Client: The target is an ImmA/IrrE family metallo-endopeptidase: MAAKIVDGVIFICASLTQAARRSALGHELEHIDRGSEHDIPDSWFRRKEEQAVDIIAARKLIELDDLVEALTWTRGLPDRECAWELWTDVHTLTVRIAHLTPDERRYLSNELERRQL

The starting nanobody, numbered sequentially like the target, is: QVQLQESGGGLVQPGGSLRLSCAASGFFVYGKRVSWVRQAPGEGREWVSGIRPNDGGTDYADSVKGRFTIARDNVKNTLYLLMDSLKSDDTAVYYCAKGGKFTRTFNLDYFYSWGQGTQVTVSS

The two are predicted to dock like this:
Amino acid sequence: MAAKIVDGVIFICASLTQAARRSALGHELEHIDRGSEHDIPDSWFRRKEEQAVDIIAARKLIELDDLVEALTWTRGLPDRECAWELWTDVHTLTVRIAHLTPDERRYLSNELERRQL
Amino acid sequence: QVQLQESGGGLVQPGGSLRLSCAASGFFVYGKRVSWVRQAPGEGREWVSGIRPNDGGTDYADSVKGRFTIARDNVKNTLYLLMDSLKSDDTAVYYCAKGGKFTRTFNLDYFYSWGQGTQVTVSS
């Protein structure tokens, strides 16, 4: 278990890399913001809540302009090095990219084209 | 969706104290270079204090060192400026500002998002 919330205190596994700790912290902070830091008994609603938290935390952890800069560094490749530059894990980067809005995709494409990538 | 909202400004006598707050949404304050910046009437913006995203270290302009303290609360997602020993020269609108992970300095050109500001007036 990478992280958990007990009585309003966030616990993060000491063995995580710095990028994984930052990603885990963001995920738990989003649970607090959404009021979902406690277990959800029903598995379907729990999965939906975890999905929503993943999406929102990824957006807060990886802002669009930071994504442009990181992808510029990796020559357009959203790989492990890209996630490292963003100080997040690969899962967070994957979620962020999978949930780009049409406007965000257009902006990202235009910025990468302007930078000849 | 990134928003910064300052509060806590007001009128205070020289030597007095104030605490400014900046409530943030749409990003995590612990993950970004965040700063307080002020602008006195008729002057340009002056960087006051900031928190580095990589190590959480704090930096201060020489004009406020020893008098001001910057802090953050990651759970409340709020940045604070504790101002002590206030002087008339501290009179300004105080803004909360954020940069990205790749901003390496507190150069104001690299701060992408700004709050609306809160007025601090120091007068006898």
């Amino acid at each position: 278990m990478a992280a958990k919330i007990v009585d309003g205190v966030i616990f993060i596994c000491a063995s995580l890399t710095q990028a994984a700790r930052r990603s885990a912290l963001g995920h738990e902070l989003e649970h607090i913001d959404r009021g979902s830091e406690h277990d959800i008994p029903d598995s379907w609603f729990r999965r939906k809540e975890e999905q929503a938290v993943d999406i929102i935390a990824a957006r807060k952890l990886i802002e669009l302009d930071d994504l442009v800069e990181a992808l510029t560094w990796t020559r357009g490749l959203p790989d492990r090095e890209c996630a490292w530059e963003l100080w997040t894990d690969v899962h967070t980067l994957t979620v962020r990219i999978a949930h780009l809005t049409p406007d965000e995709r257009r902006y990202l494409s235009n910025e990468l084209e302007r930078r000849q990538l | 969706q990134v928003q910064l909202q300052e509060s806590g400004g007001g009128l205070v006598q020289p030597g007095g104290s104030l605490r400014l707050s900046c409530a943030a949404s749409g990003f995590f304050v612990y993950g970004k270079r965040v700063s307080w910046v002020r602008q006195a009437p008729g002057e340009g913006r002056e960087w006051v204090s900031g928190i580095r995203p990589n190590d959480g270290g704090t930096d201060y302009a020489d004009s406020v060192k020893g008098r001001f303290t910057i802090a953050r609360d990651n759970v409340k997602n709020t940045l604070y400026l504790l101002m002590d020993s206030l002087k008339s020269d501290d009179t300004a609108v105080y803004y909360c500002a954020k940069g990205g992970k790749f901003t390496r300095t507190f150069n104001l050109d690299y701060f992408y998002s700004w709050g609306q500001g809160t007025q601090v007036t120091v007068s006898s």

Consultant: The structures here are computed, so every effect on binding is a prediction rather than a measurement.

Client: What does p.Lys101Trp do in the binder's CDR3?

Consultant: It is predicted to be damaging, so the starting design remains the baseline. Lysine rests against target Leu86 and Trp87, near the like-charged Arg22. Tryptophan yields no reliable pose, perhaps because its rigid ring is too bulky.

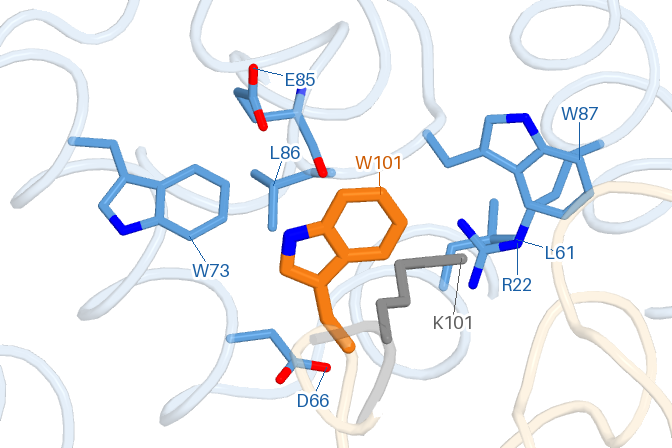
Binder p.Lys101Trp, with the old side chain gray, the new one orange, and target residues including Arg22, Leu86 and Trp87 blue. Only one of the repeated predictions is pictured each time, with dashes for its possible hydrogen bonds; the text follows the consensus of the predictions, so the two can differ.

Client: And p.Gly31Ala in CDR1?

Consultant: It comes out far ahead in the prediction and becomes the baseline. Glycine grazes target Arg22, while alanine also brushes Leu61. Binder Lys32 gains a hydrogen bond to the target's Leu61 backbone, and the backbone of binder Asn54 gains one to target Gln18. Being less flexible, alanine may steady the loop.

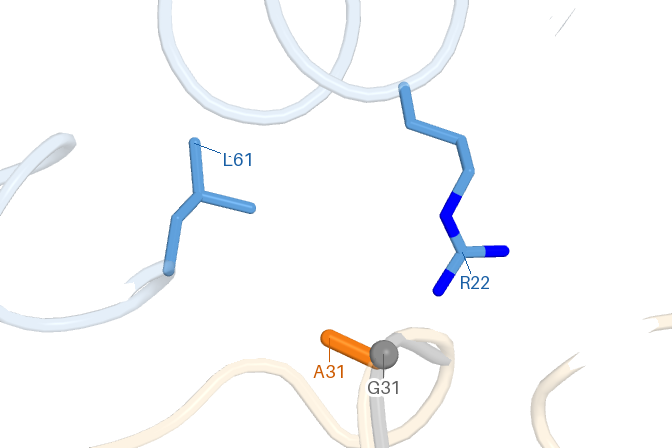
Binder p.Gly31Ala with target Arg22 and Leu61.

Client: What about p.Lys32Arg next door?

Consultant: That variant is predicted to bind worse and is dropped. Arginine keeps lysine's salt bridge to target Asp66 and adds one to Glu63, but loses the Leu61 backbone bond and approaches positive Arg22. Although contacts form elsewhere, binder Pro53, Asn54 and Lys101 lose backbone hydrogen bonds, which may outweigh the gains.

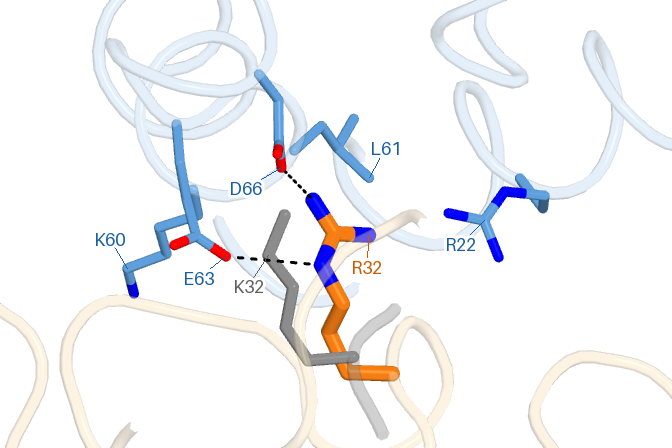
Binder p.Lys32Arg with target Arg22, Leu61, Glu63 and Asp66.

Client: How does p.Tyr112Arg in CDR3 fare?

Consultant: This step is predicted to be advantageous and is carried forward. Tyrosine has no consistent target contact, whereas arginine forms salt bridges with target Glu63 and Asp66. A long, positive side chain probably suits this acidic patch.

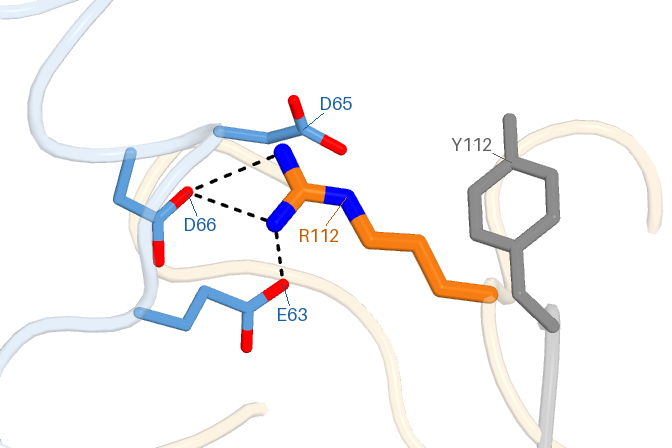
Binder p.Tyr112Arg with target Glu63, Asp65 and Asp66.

Client: What happens with p.Gly26Ser in CDR1?

Consultant: It falls far behind in the prediction, so glycine stays. Binder Gly26 only skims target Lys60, yet the serine variant has no dependable pose. The loop may need a backbone conformation that glycine adopts most easily.

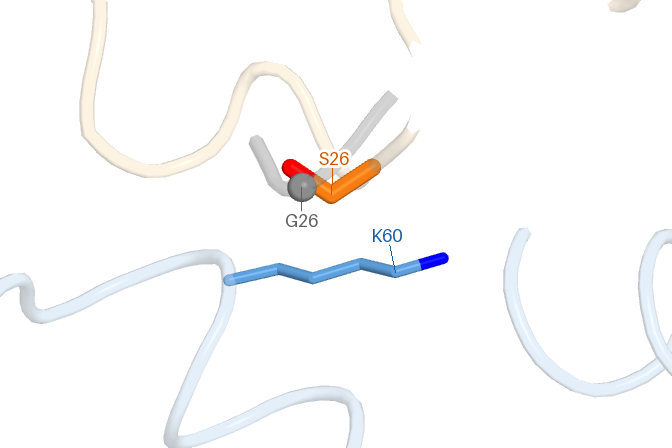
Binder p.Gly26Ser overlaid on the baseline pose, with target Lys60.

Client: And p.Phe27Leu beside it?

Consultant: Predicted binding is much worse, and the baseline holds. Phenylalanine hardly meets target Lys60, so contacts don't explain why the leucine variant cannot be confidently placed. The ring might support CDR1's shape.

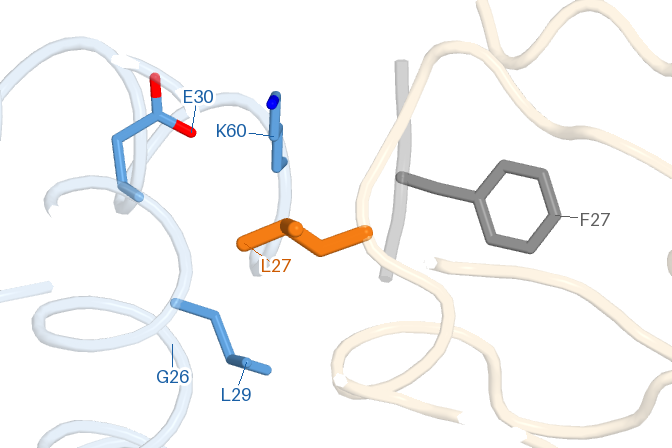
Binder p.Phe27Leu overlaid on the baseline pose, with target Leu29, Glu30 and Lys60.

Client: What does p.Tyr30Phe do in that loop?

Consultant: It is predicted to be tolerated, without a gain, so tyrosine stays. Removing the hydroxyl costs hydrogen bonds to the backbone of target Arg22 and Gly26, but the ring still lies against both, plus Leu25, Leu29 and Leu61. That packing seems to matter more.

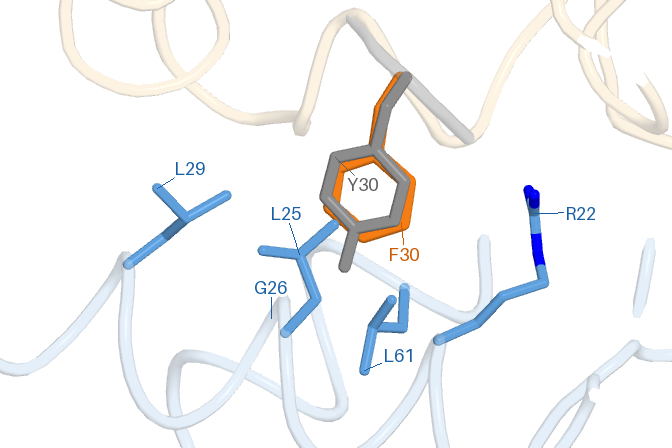
Binder p.Tyr30Phe with target Arg22, Leu25, Gly26, Leu29 and Leu61.

Client: How about p.Lys101Ile in CDR3?

Consultant: The variant is predicted to bind better and becomes the baseline. Isoleucine gives up lysine's hydrogen bond to the target's Glu85 backbone but retains the contacts with Asp66, Leu86 and Trp87. A compact hydrophobic side chain may fit here better than lysine or tryptophan. Other contacts shift too: binder Ala31 gains a backbone hydrogen bond to target Arg22, while binder Tyr30 and Pro53 lose theirs.

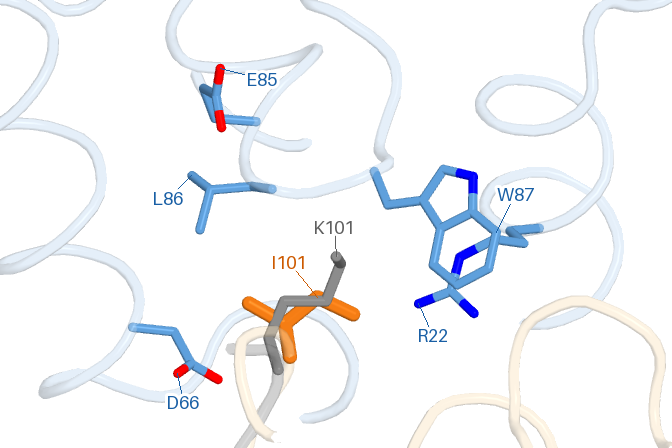
Binder p.Lys101Ile with target Asp66, Glu85, Leu86 and Trp87.

Client: What does p.Lys32Arg do on this baseline?

Consultant: It comes out about level in the prediction and is not kept. Lysine bonds to the backbone of target Lys60 and Leu61; arginine retains the Leu61 bond and pairs with Glu63. It again sits near target Arg22, so repulsion alone is unlikely to explain its earlier setback. The surrounding contacts appear to matter.

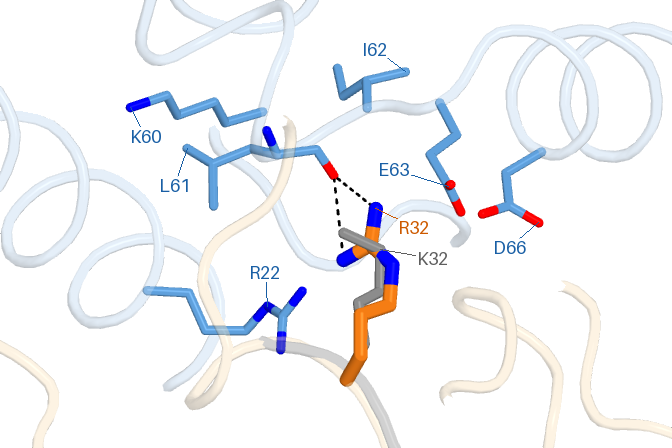
Binder p.Lys32Arg with target Arg22, Lys60, Leu61 and Glu63.

Client: And p.Gly100His in CDR3?

Consultant: Predicted binding is essentially unchanged, so glycine remains. Either residue only brushes target Asp66. Binder Lys32 gains a salt bridge to target Glu63, with no evident benefit.

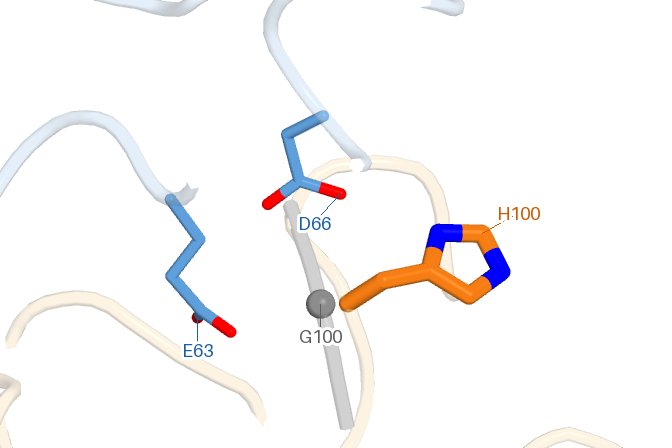
Binder p.Gly100His with target Glu63 and Asp66.

Client: What about p.Asn54Gly in CDR2?

Consultant: This step is predicted to be neutral, leaving the baseline as it is. Asparagine leans on target Trp87 and bonds through its backbone to Gln18. Glycine keeps only a faint touch on Trp87, suggesting those contacts are dispensable.

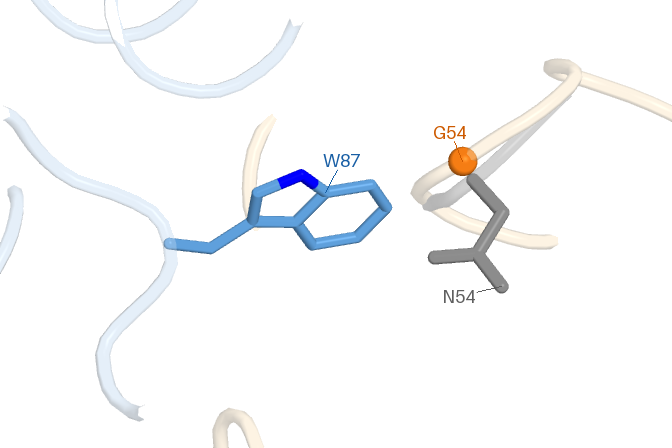
Binder p.Asn54Gly with target Trp87.

Client: How does p.Phe27Tyr in CDR1 compare?

Consultant: It is predicted to be severely damaging and is discarded. One added hydroxyl leaves no trustworthy pose. Phenylalanine's marginal contact with target Lys60 doesn't account for such sensitivity.

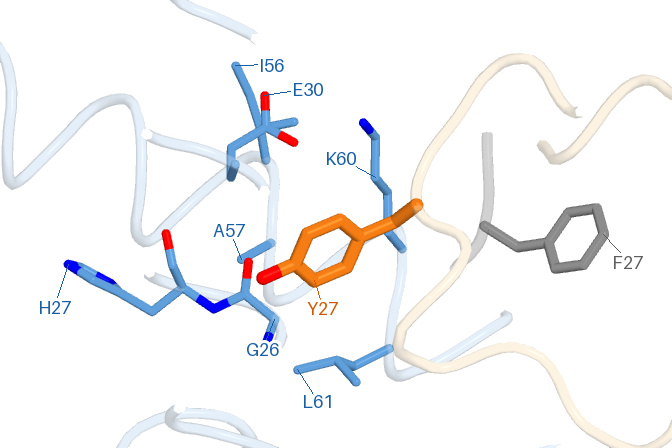
Binder p.Phe27Tyr overlaid on the baseline pose, with target Glu30, Ile56, Ala57 and Lys60.

Client: And p.Phe102Leu in CDR3?

Consultant: It comes out behind in the prediction, so phenylalanine stays. The ring spans target Asp66, Glu69, Ala70, Glu85 and Leu86, while leucine retains only Glu69. A broad aromatic surface probably fills this space between helices more fully.

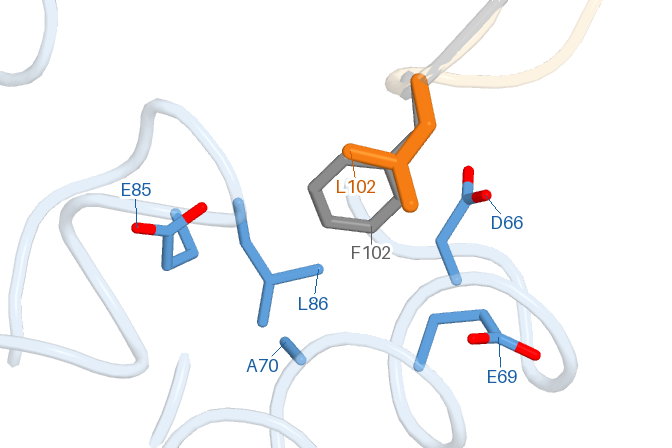
Binder p.Phe102Leu with target Asp66, Glu69, Ala70, Glu85 and Leu86.

Client: What follows from p.Gly26Tyr in CDR1?

Consultant: The variant is predicted to bind far worse and is set aside. Glycine lightly touches target Arg59 and Lys60; with tyrosine, the binder's placement is uncertain. Since small serine also fares badly, losing glycine may matter more than adding bulk.

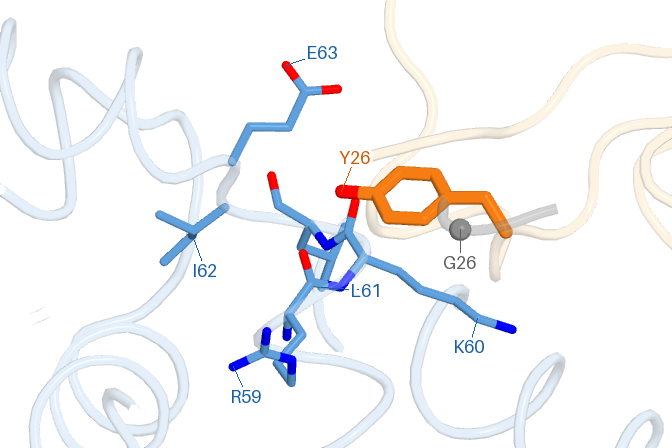
Binder p.Gly26Tyr overlaid on the baseline pose, with target Arg59, Lys60 and Glu63.

Client: What about p.Phe27Asp?

Consultant: The prediction puts it far behind, and the baseline stands. A short, charged side chain replaces the ring that grazes target Lys60, and no convincing pose emerges. This again suggests a structural role for phenylalanine.

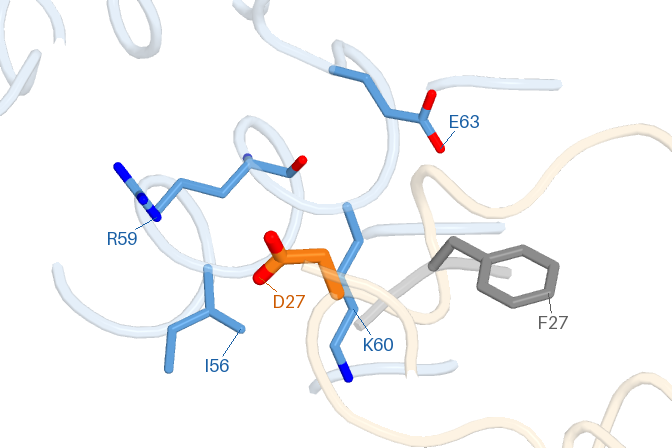
Binder p.Phe27Asp overlaid on the baseline pose, with target Ile56, Arg59 and Lys60.

Client: How does p.Asn54Leu in CDR2 do?

Consultant: This mutation is predicted to be damaging, so asparagine stays. Leucine preserves the backbone bond to target Gln18 and the contact with Trp87, and adds packing against Gln18. These contacts don't explain the decline.

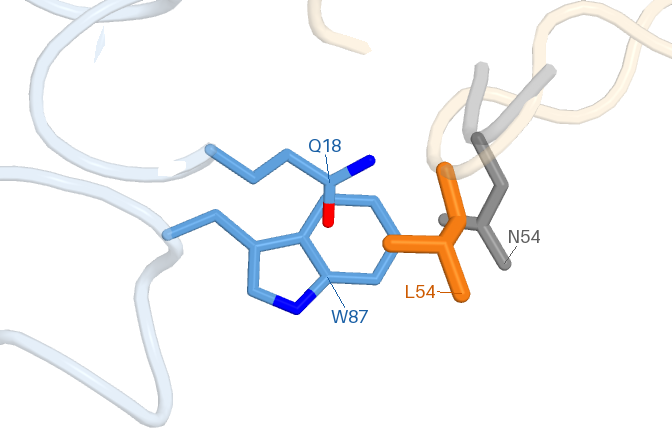
Binder p.Asn54Leu with target Gln18 and Trp87.

Client: And p.Gly26Gln in CDR1?

Consultant: Much worse binding is predicted, and glycine is retained. Its light contacts with target Arg59 and Lys60 give way to an unreliable pose. As with serine and tyrosine, the loop may be unable to accommodate a side chain here.

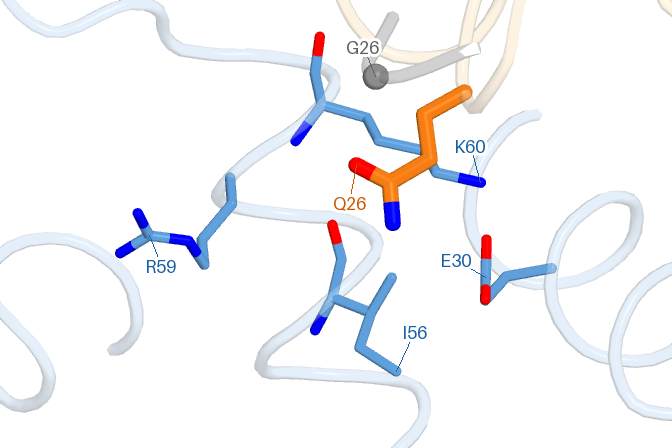
Binder p.Gly26Gln overlaid on the baseline pose, with target Glu30, Ile56, Arg59 and Lys60.

Client: Which design ranks best overall?

Consultant: The one combining p.Gly31Ala, p.Lys101Ile and p.Tyr112Arg, which has a confidently modelled interface and is predicted to bind far better than the start: QVQLQESGGGLVQPGGSLRLSCAASGFFVYAKRVSWVRQAPGEGREWVSGIRPNDGGTDYADSVKGRFTIARDNVKNTLYLLMDSLKSDDTAVYYCAKGGIFTRTFNLDYFRSWGQGTQVTVSS

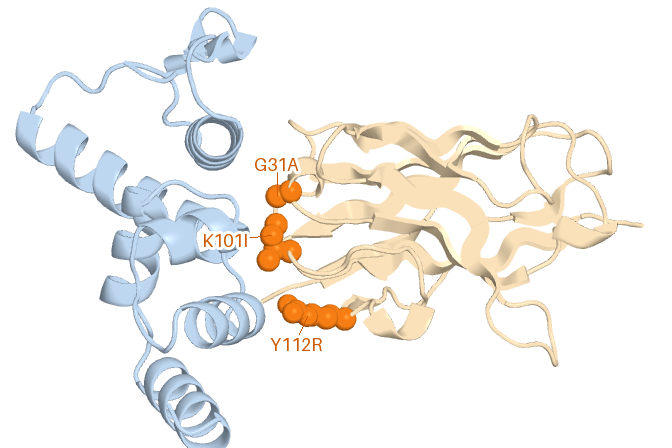
The final complex, with the target pale blue, the binder pale orange, and the changed side chains Ala31, Ile101 and Arg112 as orange spheres.

Client: What does this target want from a binder?

Consultant: The predictions favor aromatic rings against its helices. Binder Phe28 covers target Gly26, Leu29, Ala57, Lys60 and Leu61, though no mutation tests it. Tyrosine or phenylalanine at binder position 30 lies along target Arg22, Leu25 and Leu29, and binder Phe102 reaches from target Asp66 to Leu86.

They also favor alanine over glycine at binder position 31, isoleucine at 101 against target Leu86 and Trp87, and positive charge facing the acidic patch. There, binder Arg112 pairs with target Glu63 and Asp66, and binder Lys98 with Glu63.

In the binder, histidine at 100 and glycine at 54 are predicted to be tolerated, while arginine at 32 is neutral at best. The predictions argue against tryptophan at 101, leucine at 54 or 102, and above all replacing binder Gly26 or Phe27, however little those two touch the target.